Engineer: How does a small helical binder grip a surface where exposed aromatic and aliphatic side chains lie among charged ones? Covering the greasy parts also means taking water away from their polar neighbours. That is the problem at this site on a putative gamma-glutamylcyclotransferase from Moorella.

The target sequence is: MLKQEKIPIFVYGTLMSIHSNRMRSLGGDGPYLGVLHGYAIYQVAYDFPGIVPEPGGKVMGEVFYIPQQAFASLDRYEGVPDLYRREEAEVEMARGGTVRAQVYVWNGGPEGRKIPFSEQPWRPKV

The starting minibinder, 90 residues long, is: GISEEEFRRRLAALVKSLVMIARNPVYDDVFEQVLELFKKYGMEEELREFKANISGMSDDEALDKAEELLRAVIARGATFEELEKALSPQ

Analyst: All the structures and outcomes we discuss are model predictions, and none is an experimental measurement.

Engineer: What does Ala13 to Ser do, in the binder's first helix?

Analyst: The prediction is about level, so alanine stays. Both small side chains only graze the target's Phe48 and Leu83, and the added hydroxyl finds no steady partner.

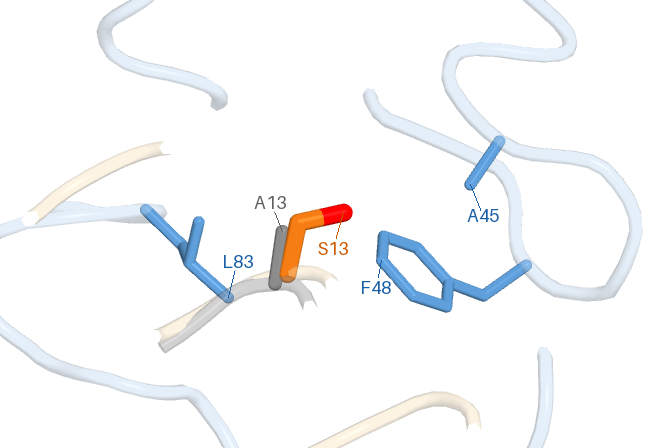
Ala13 to Ser, with the old side chain gray, the new one orange, and target Ala45, Phe48 and Leu83 blue. In every panel, a dashed line is a polar contact in that particular model; only those that persist from model to model count as bonds in the text.

Engineer: And Lys16 to Met, one turn along that helix?

Analyst: A large predicted loss. Lysine lies against target Phe48 and Leu83, hydrogen bonds to the Tyr77 backbone and forms a salt bridge with Glu78. The methionine design cannot be placed reliably on the target, so its contacts are unknown. Methionine offers a long chain without the charged tip, which suggests that the tip matters.

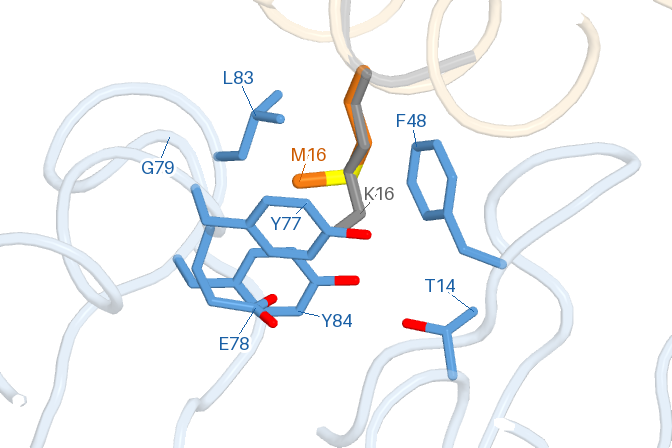
Lys16 to Met, with target Phe48, Tyr77, Glu78 and Leu83.

Engineer: What about Ala12 to Phe together with Arg23 to Leu, both in the first helix?

Analyst: The pair brings a large predicted loss and is dropped. Beforehand, binder Ala12 rests on target Leu83, and binder Arg23 sits near the like charge of target Arg22. Afterwards there is no dependable model of the complex. A ring may not fit where alanine does, but either substitution could be responsible.

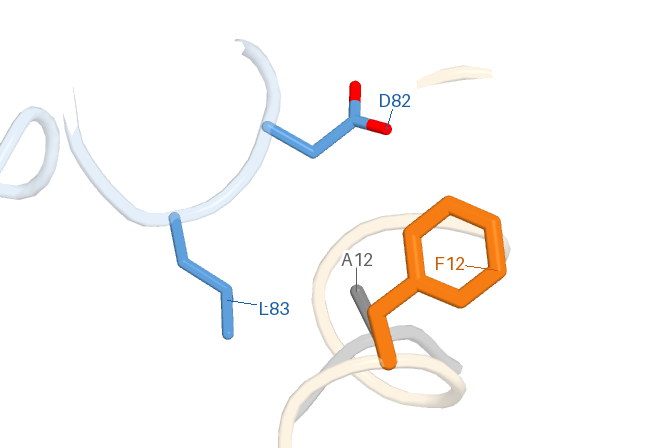
Ala12 to Phe, with target Asp82 and Leu83.

Engineer: How does Ala13 to Lys fare?

Analyst: It gives a large predicted gain and becomes the best design so far. Where alanine hardly reaches the target, lysine stretches along its Ala45, Leu83 and Trp106, hydrogen bonds to the Val44 backbone and pairs with Glu111. A hydrocarbon stem ending in a positive charge seems well matched to this mixed surface. Binder Ile21 also settles against target Asp47.

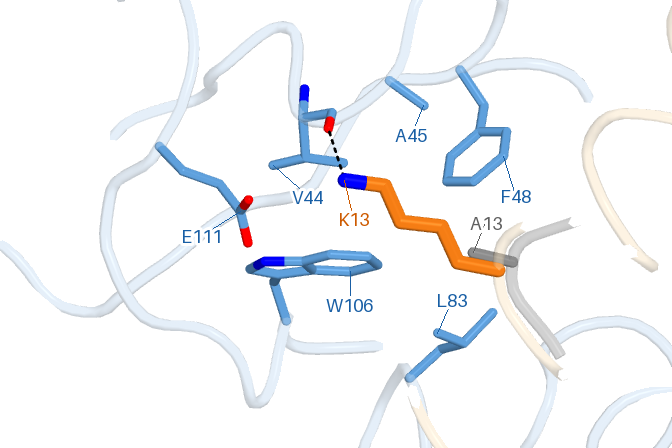
Ala13 to Lys, with target Val44, Ala45, Leu83, Trp106 and Glu111.

Engineer: On that background, what comes of Val26 to Ile, in the loop after the first helix, plus Leu87 to Phe in the fifth helix?

Analyst: A predicted gain, and both are carried forward. Valine touches target Val126, while the larger isoleucine also reaches Pro124. Binder residue 87 only brushes target Tyr46 either way, and binder Ile21 eases off target Asp47. The added nonpolar contact in the loop is a plausible cause, though neither substitution is seen alone.

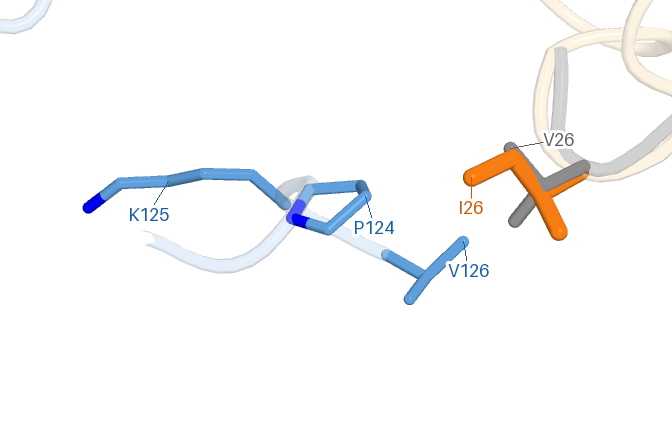
Val26 to Ile, with target Pro124, Lys125 and Val126.

Engineer: What happens with Lys16 to Val?

Analyst: The predicted loss is large. Valine still touches target Phe48, as binder Met20 now does, but it gives up the target's Leu83, the Tyr77 backbone and Glu78. Taken with methionine, this suggests that the position needs both reach and positive charge.

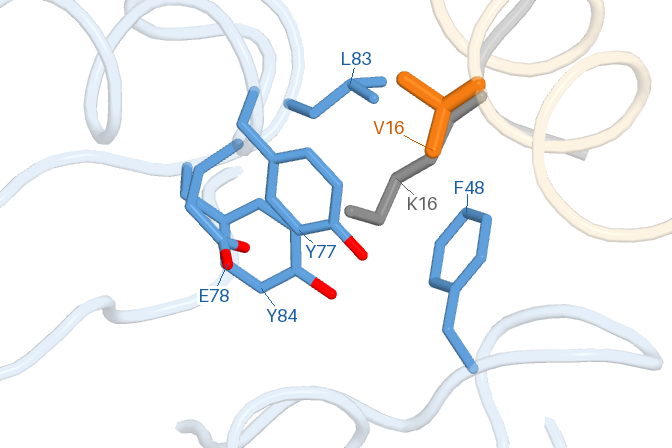
Lys16 to Val, with target Phe48, Tyr77, Glu78 and Leu83.

Engineer: And Ser17 to Ile, next door in the helix?

Analyst: That design suffers a large predicted loss. Serine hydrogen bonds to target Asp47, whereas isoleucine presses against Ala45, Asp47 and Phe48 with no such bond. Covering a carboxylate with hydrocarbon while removing its partner probably costs more than the extra packing returns.

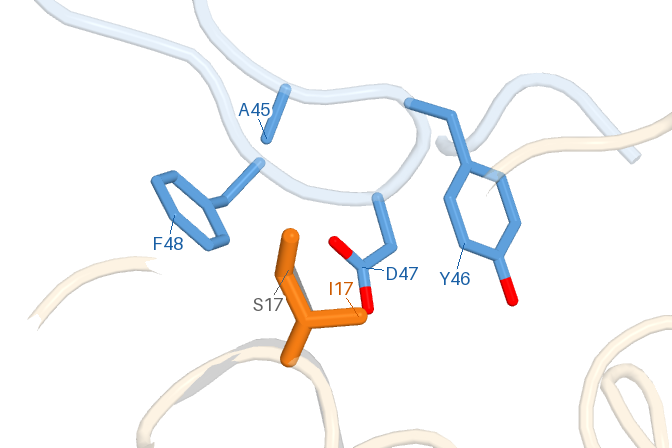
Ser17 to Ile, with target Ala45, Asp47 and Phe48.

Engineer: In the binder's loop, what does Tyr27 to Trp give?

Analyst: A predicted loss, so tyrosine stays. Tryptophan keeps tyrosine's contacts with target Tyr46 and Asp47 and adds Pro124 and Lys125, while binder Met20 picks up target Phe48. The contacts alone do not explain the result, though the bulkier ring may sit less comfortably.

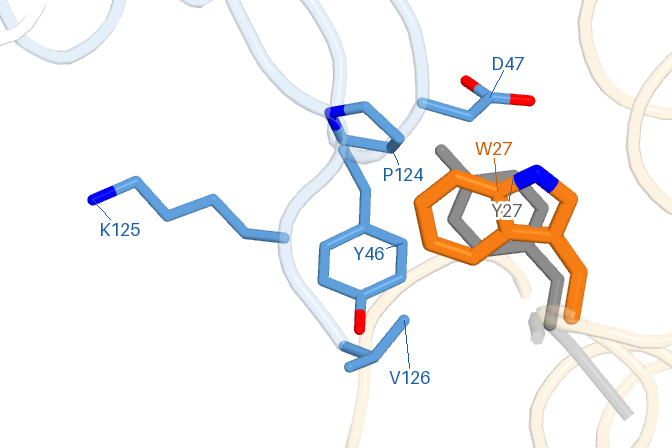
Tyr27 to Trp, with target Tyr46, Asp47, Pro124 and Lys125.

Engineer: How does Lys13 to Thr compare with the best design so far?

Analyst: It shows a large predicted loss. Threonine merely skims target Ala45, Phe48, Leu83 and Trp106, and lysine's bonds to Val44 and Glu111 vanish. Binder Ile26 also loses target Pro124. Like alanine and serine, threonine appears too short for this spot, and it has no charge to offer.

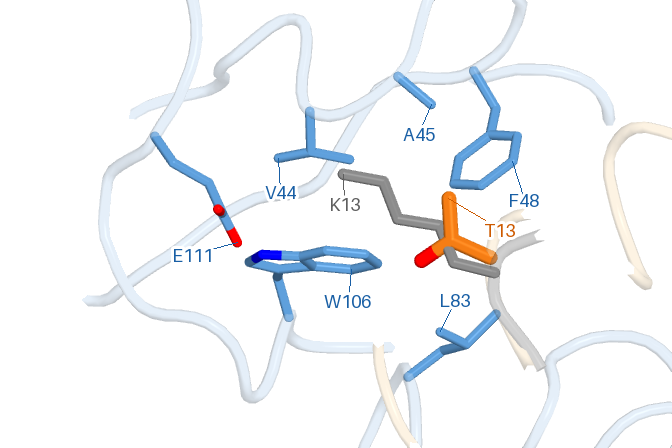
Lys13 to Thr, with target Val44, Ala45, Leu83, Trp106 and Glu111.

Engineer: What about Tyr27 to Phe?

Analyst: This comes out as a predicted loss. Either ring lies against target Tyr46 and Asp47, so the contacts offer no clear reason. The missing hydroxyl may suit these partly polar surroundings, but that is an inference.

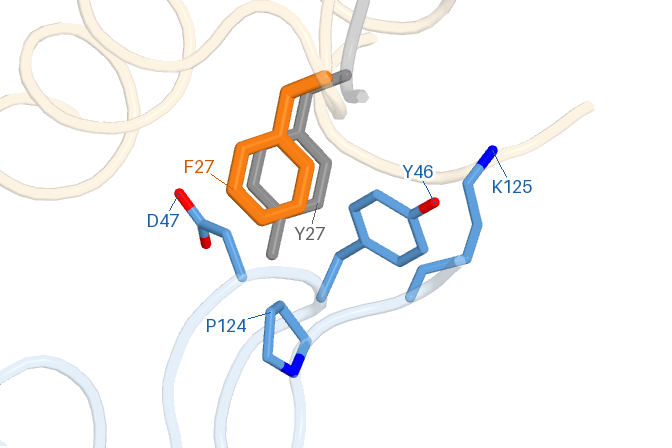
Tyr27 to Phe, with target Tyr46, Asp47, Pro124 and Lys125.

Engineer: And Ser17 to Gly?

Analyst: A loss is predicted, though a smaller one than with isoleucine. Glycine has only glancing contact with target Asp47 and Phe48, and it tends to loosen helices. Both replacements remove the hydrogen bond to Asp47, which points to serine's hydroxyl as the useful feature.

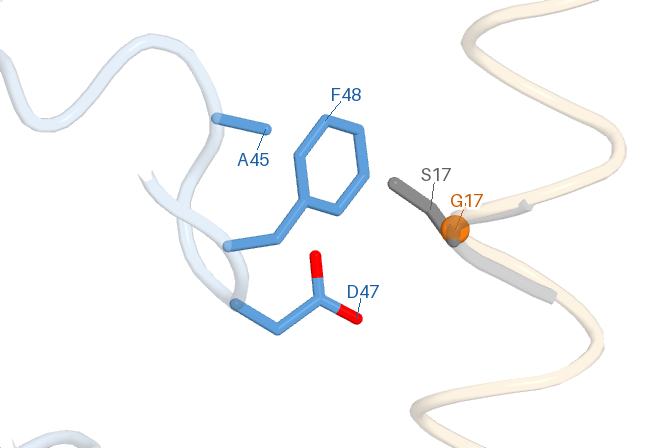
Ser17 to Gly, with target Ala45, Asp47 and Phe48.

Engineer: What follows from Leu14 to Phe, also in the first helix?

Analyst: The result is a predicted loss. Neither side chain keeps a lasting contact with the target, so the interface does not account for it. The larger ring might disturb the binder's own packing.

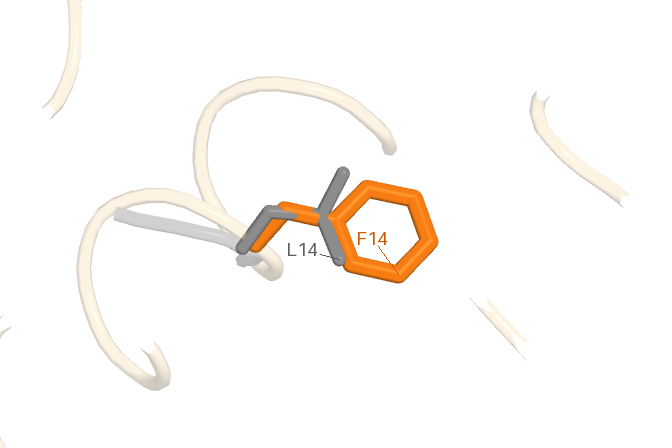
Leu14 to Phe, with no target residue near enough to be drawn.

Engineer: And Ile21 to Phe, further along that helix?

Analyst: That yields a predicted gain, making this the best design so far. Isoleucine at this stage only grazes target Asp47, while phenylalanine lies against both Tyr46 and Asp47. The ring probably fills space beside this target loop, and it does so with binder Ser17 still supplying the carboxylate's hydrogen bond.

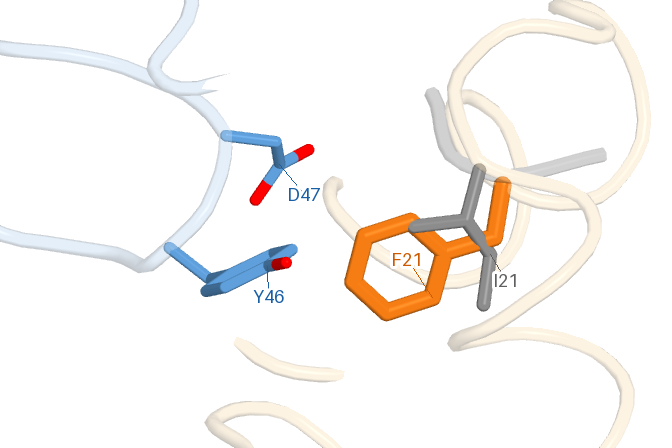
Ile21 to Phe, with target Tyr46 and Asp47.

Engineer: With binder Phe21 in place, what does Phe87 to Tyr do?

Analyst: There is little predicted change, and phenylalanine stays. Both rings scarcely meet target Tyr46, so the added hydroxyl seems to have little to act on at this edge of the interface.

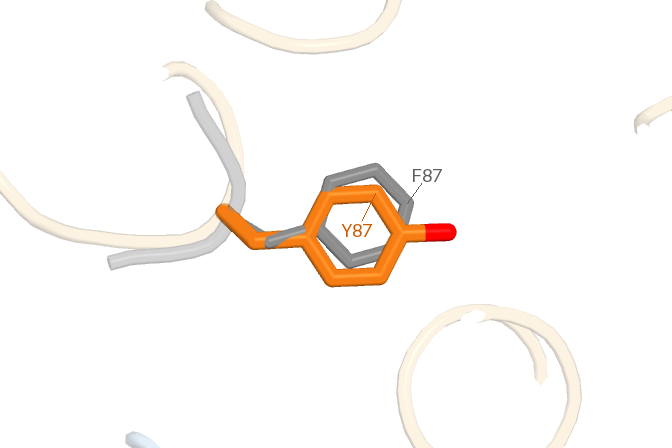
Phe87 to Tyr, with no target residue close enough to appear.

Engineer: How about Met20 to Arg, in the first helix?

Analyst: It is roughly a tie in the prediction, so methionine is retained. Arginine preserves the packing against target Thr14 and Asp47, and adds a salt bridge to Asp47 and a hydrogen bond to its backbone. The cost of dehydrating and ordering a flexible charged side chain may cancel those additions.

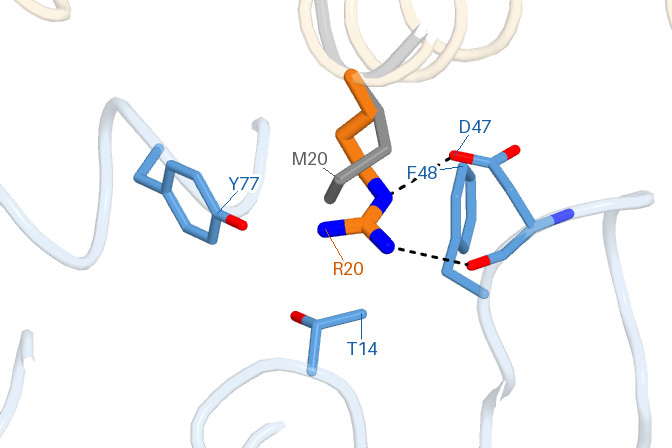
Met20 to Arg, with target Thr14, Asp47, Phe48 and Tyr77.

Engineer: What does reversing a charge, Arg23 to Glu, produce?

Analyst: Neither a predicted gain nor a loss, and arginine remains. The like-charge pairing with target Arg22 becomes a salt bridge. Elsewhere, binder Tyr27 gains a hydrogen bond to the target's Asp47 backbone, while binder Lys16 loses its bond to the target's Tyr77 backbone. These shifts may offset each other, or water may screen the charge pair.

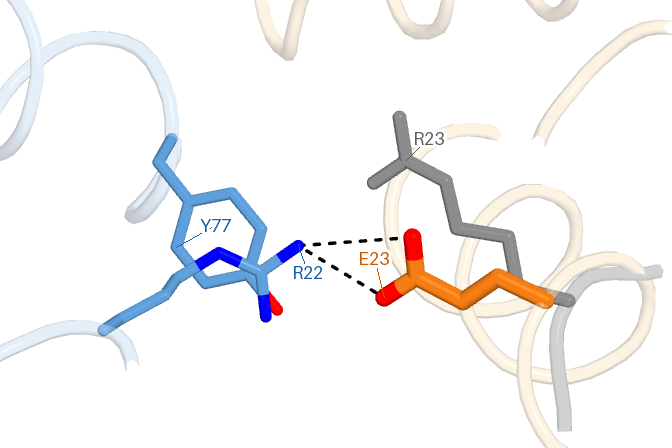
Arg23 to Glu, with target Arg22 and Tyr77.

Engineer: What about Tyr27 to Asn combined with Val30 to Ile, in the second helix?

Analyst: Together they cause a large predicted loss. In the best design so far, binder Tyr27 rests on target Tyr46, Asp47 and Val126, but asparagine just skims Tyr46. Binder residue 30 meets target Tyr46 either way, and binder Ile26 loses target Pro124. Removing the ring is the likelier cause, although this design cannot separate the two substitutions.

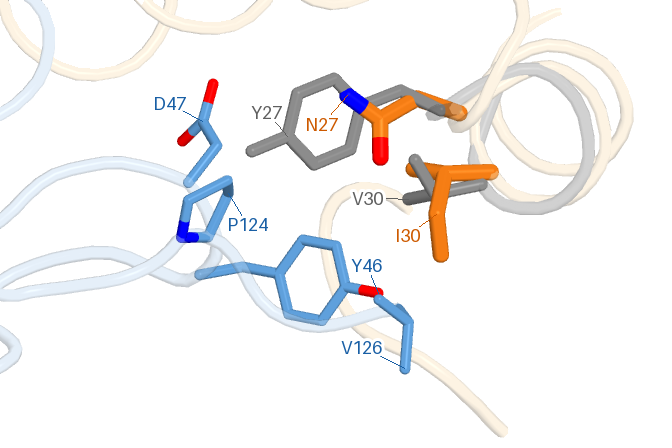
Tyr27 to Asn and Val30 to Ile, with target Tyr46, Asp47, Pro124 and Val126.

Engineer: And Arg9 to His, early in the first helix?

Analyst: The predicted outcome is essentially unchanged, so arginine is kept. Binder Arg9 pairs with target Glu111 in the starting design, but by now it only brushes target Asp82 and Leu83. Histidine hydrogen bonds to the target's Glu111 and Asp82 backbone and leans on Trp106. Binder Arg8 gains packing against target Asp82, while binder Lys13 loses target Ala45. The new contacts bring no evident net benefit.

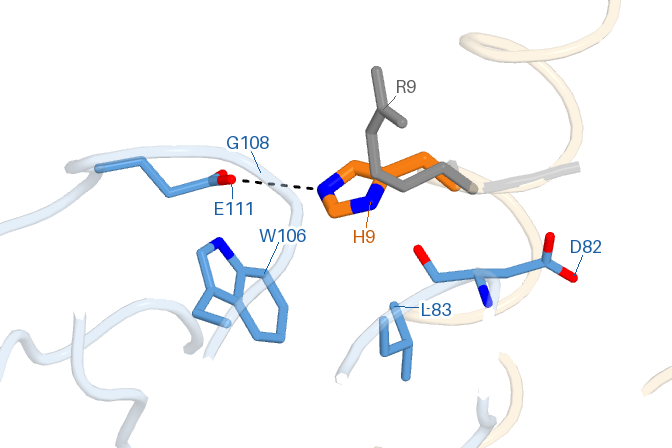
Arg9 to His, with target Asp82, Leu83, Trp106 and Glu111.

Engineer: Which design ranks highest overall?

Analyst: The one carrying Ala13 to Lys, Ile21 to Phe, Val26 to Ile and Leu87 to Phe. It shows a large predicted gain over the start, and its interface is modelled with confidence.

Its sequence is: GISEEEFRRRLAKLVKSLVMFARNPIYDDVFEQVLELFKKYGMEEELREFKANISGMSDDEALDKAEELLRAVIARGATFEELEKAFSPQ

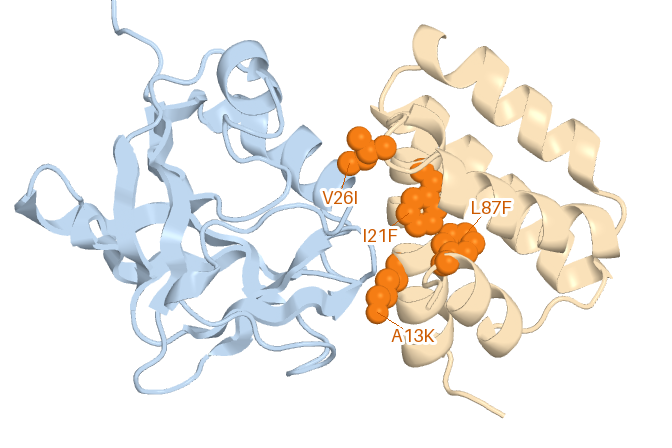
The whole final complex, with the target pale blue, the binder pale orange and the side chains that differ from the start as orange spheres.

Engineer: So what does this target want from a binder?

Analyst: The predictions favor lysines at binder positions 13 and 16, whose stems cover the nonpolar surface around target Leu83 while their tips reach backbone oxygens and the target's Glu111 and Glu78, respectively. Around target Tyr46 and Asp47, they favor a small hydrogen bond donor, serine, at binder position 17, with phenylalanine at 21 and tyrosine at 27. Isoleucine at 26 appears to suit target Pro124 and Val126, though its evidence is shared with binder Phe87. Aspartates on the binder's fourth helix pair with target Arg22 and Arg76, but no substitution tests them.

The predictions argue against shortening or neutralizing either lysine, removing the hydroxyl at binder position 17, replacing the tyrosine at 27, or putting a bulky ring at 14. Extra polar bonds at 9, 20 and 23 make little predicted difference, so an added contact is not enough by itself to improve a design.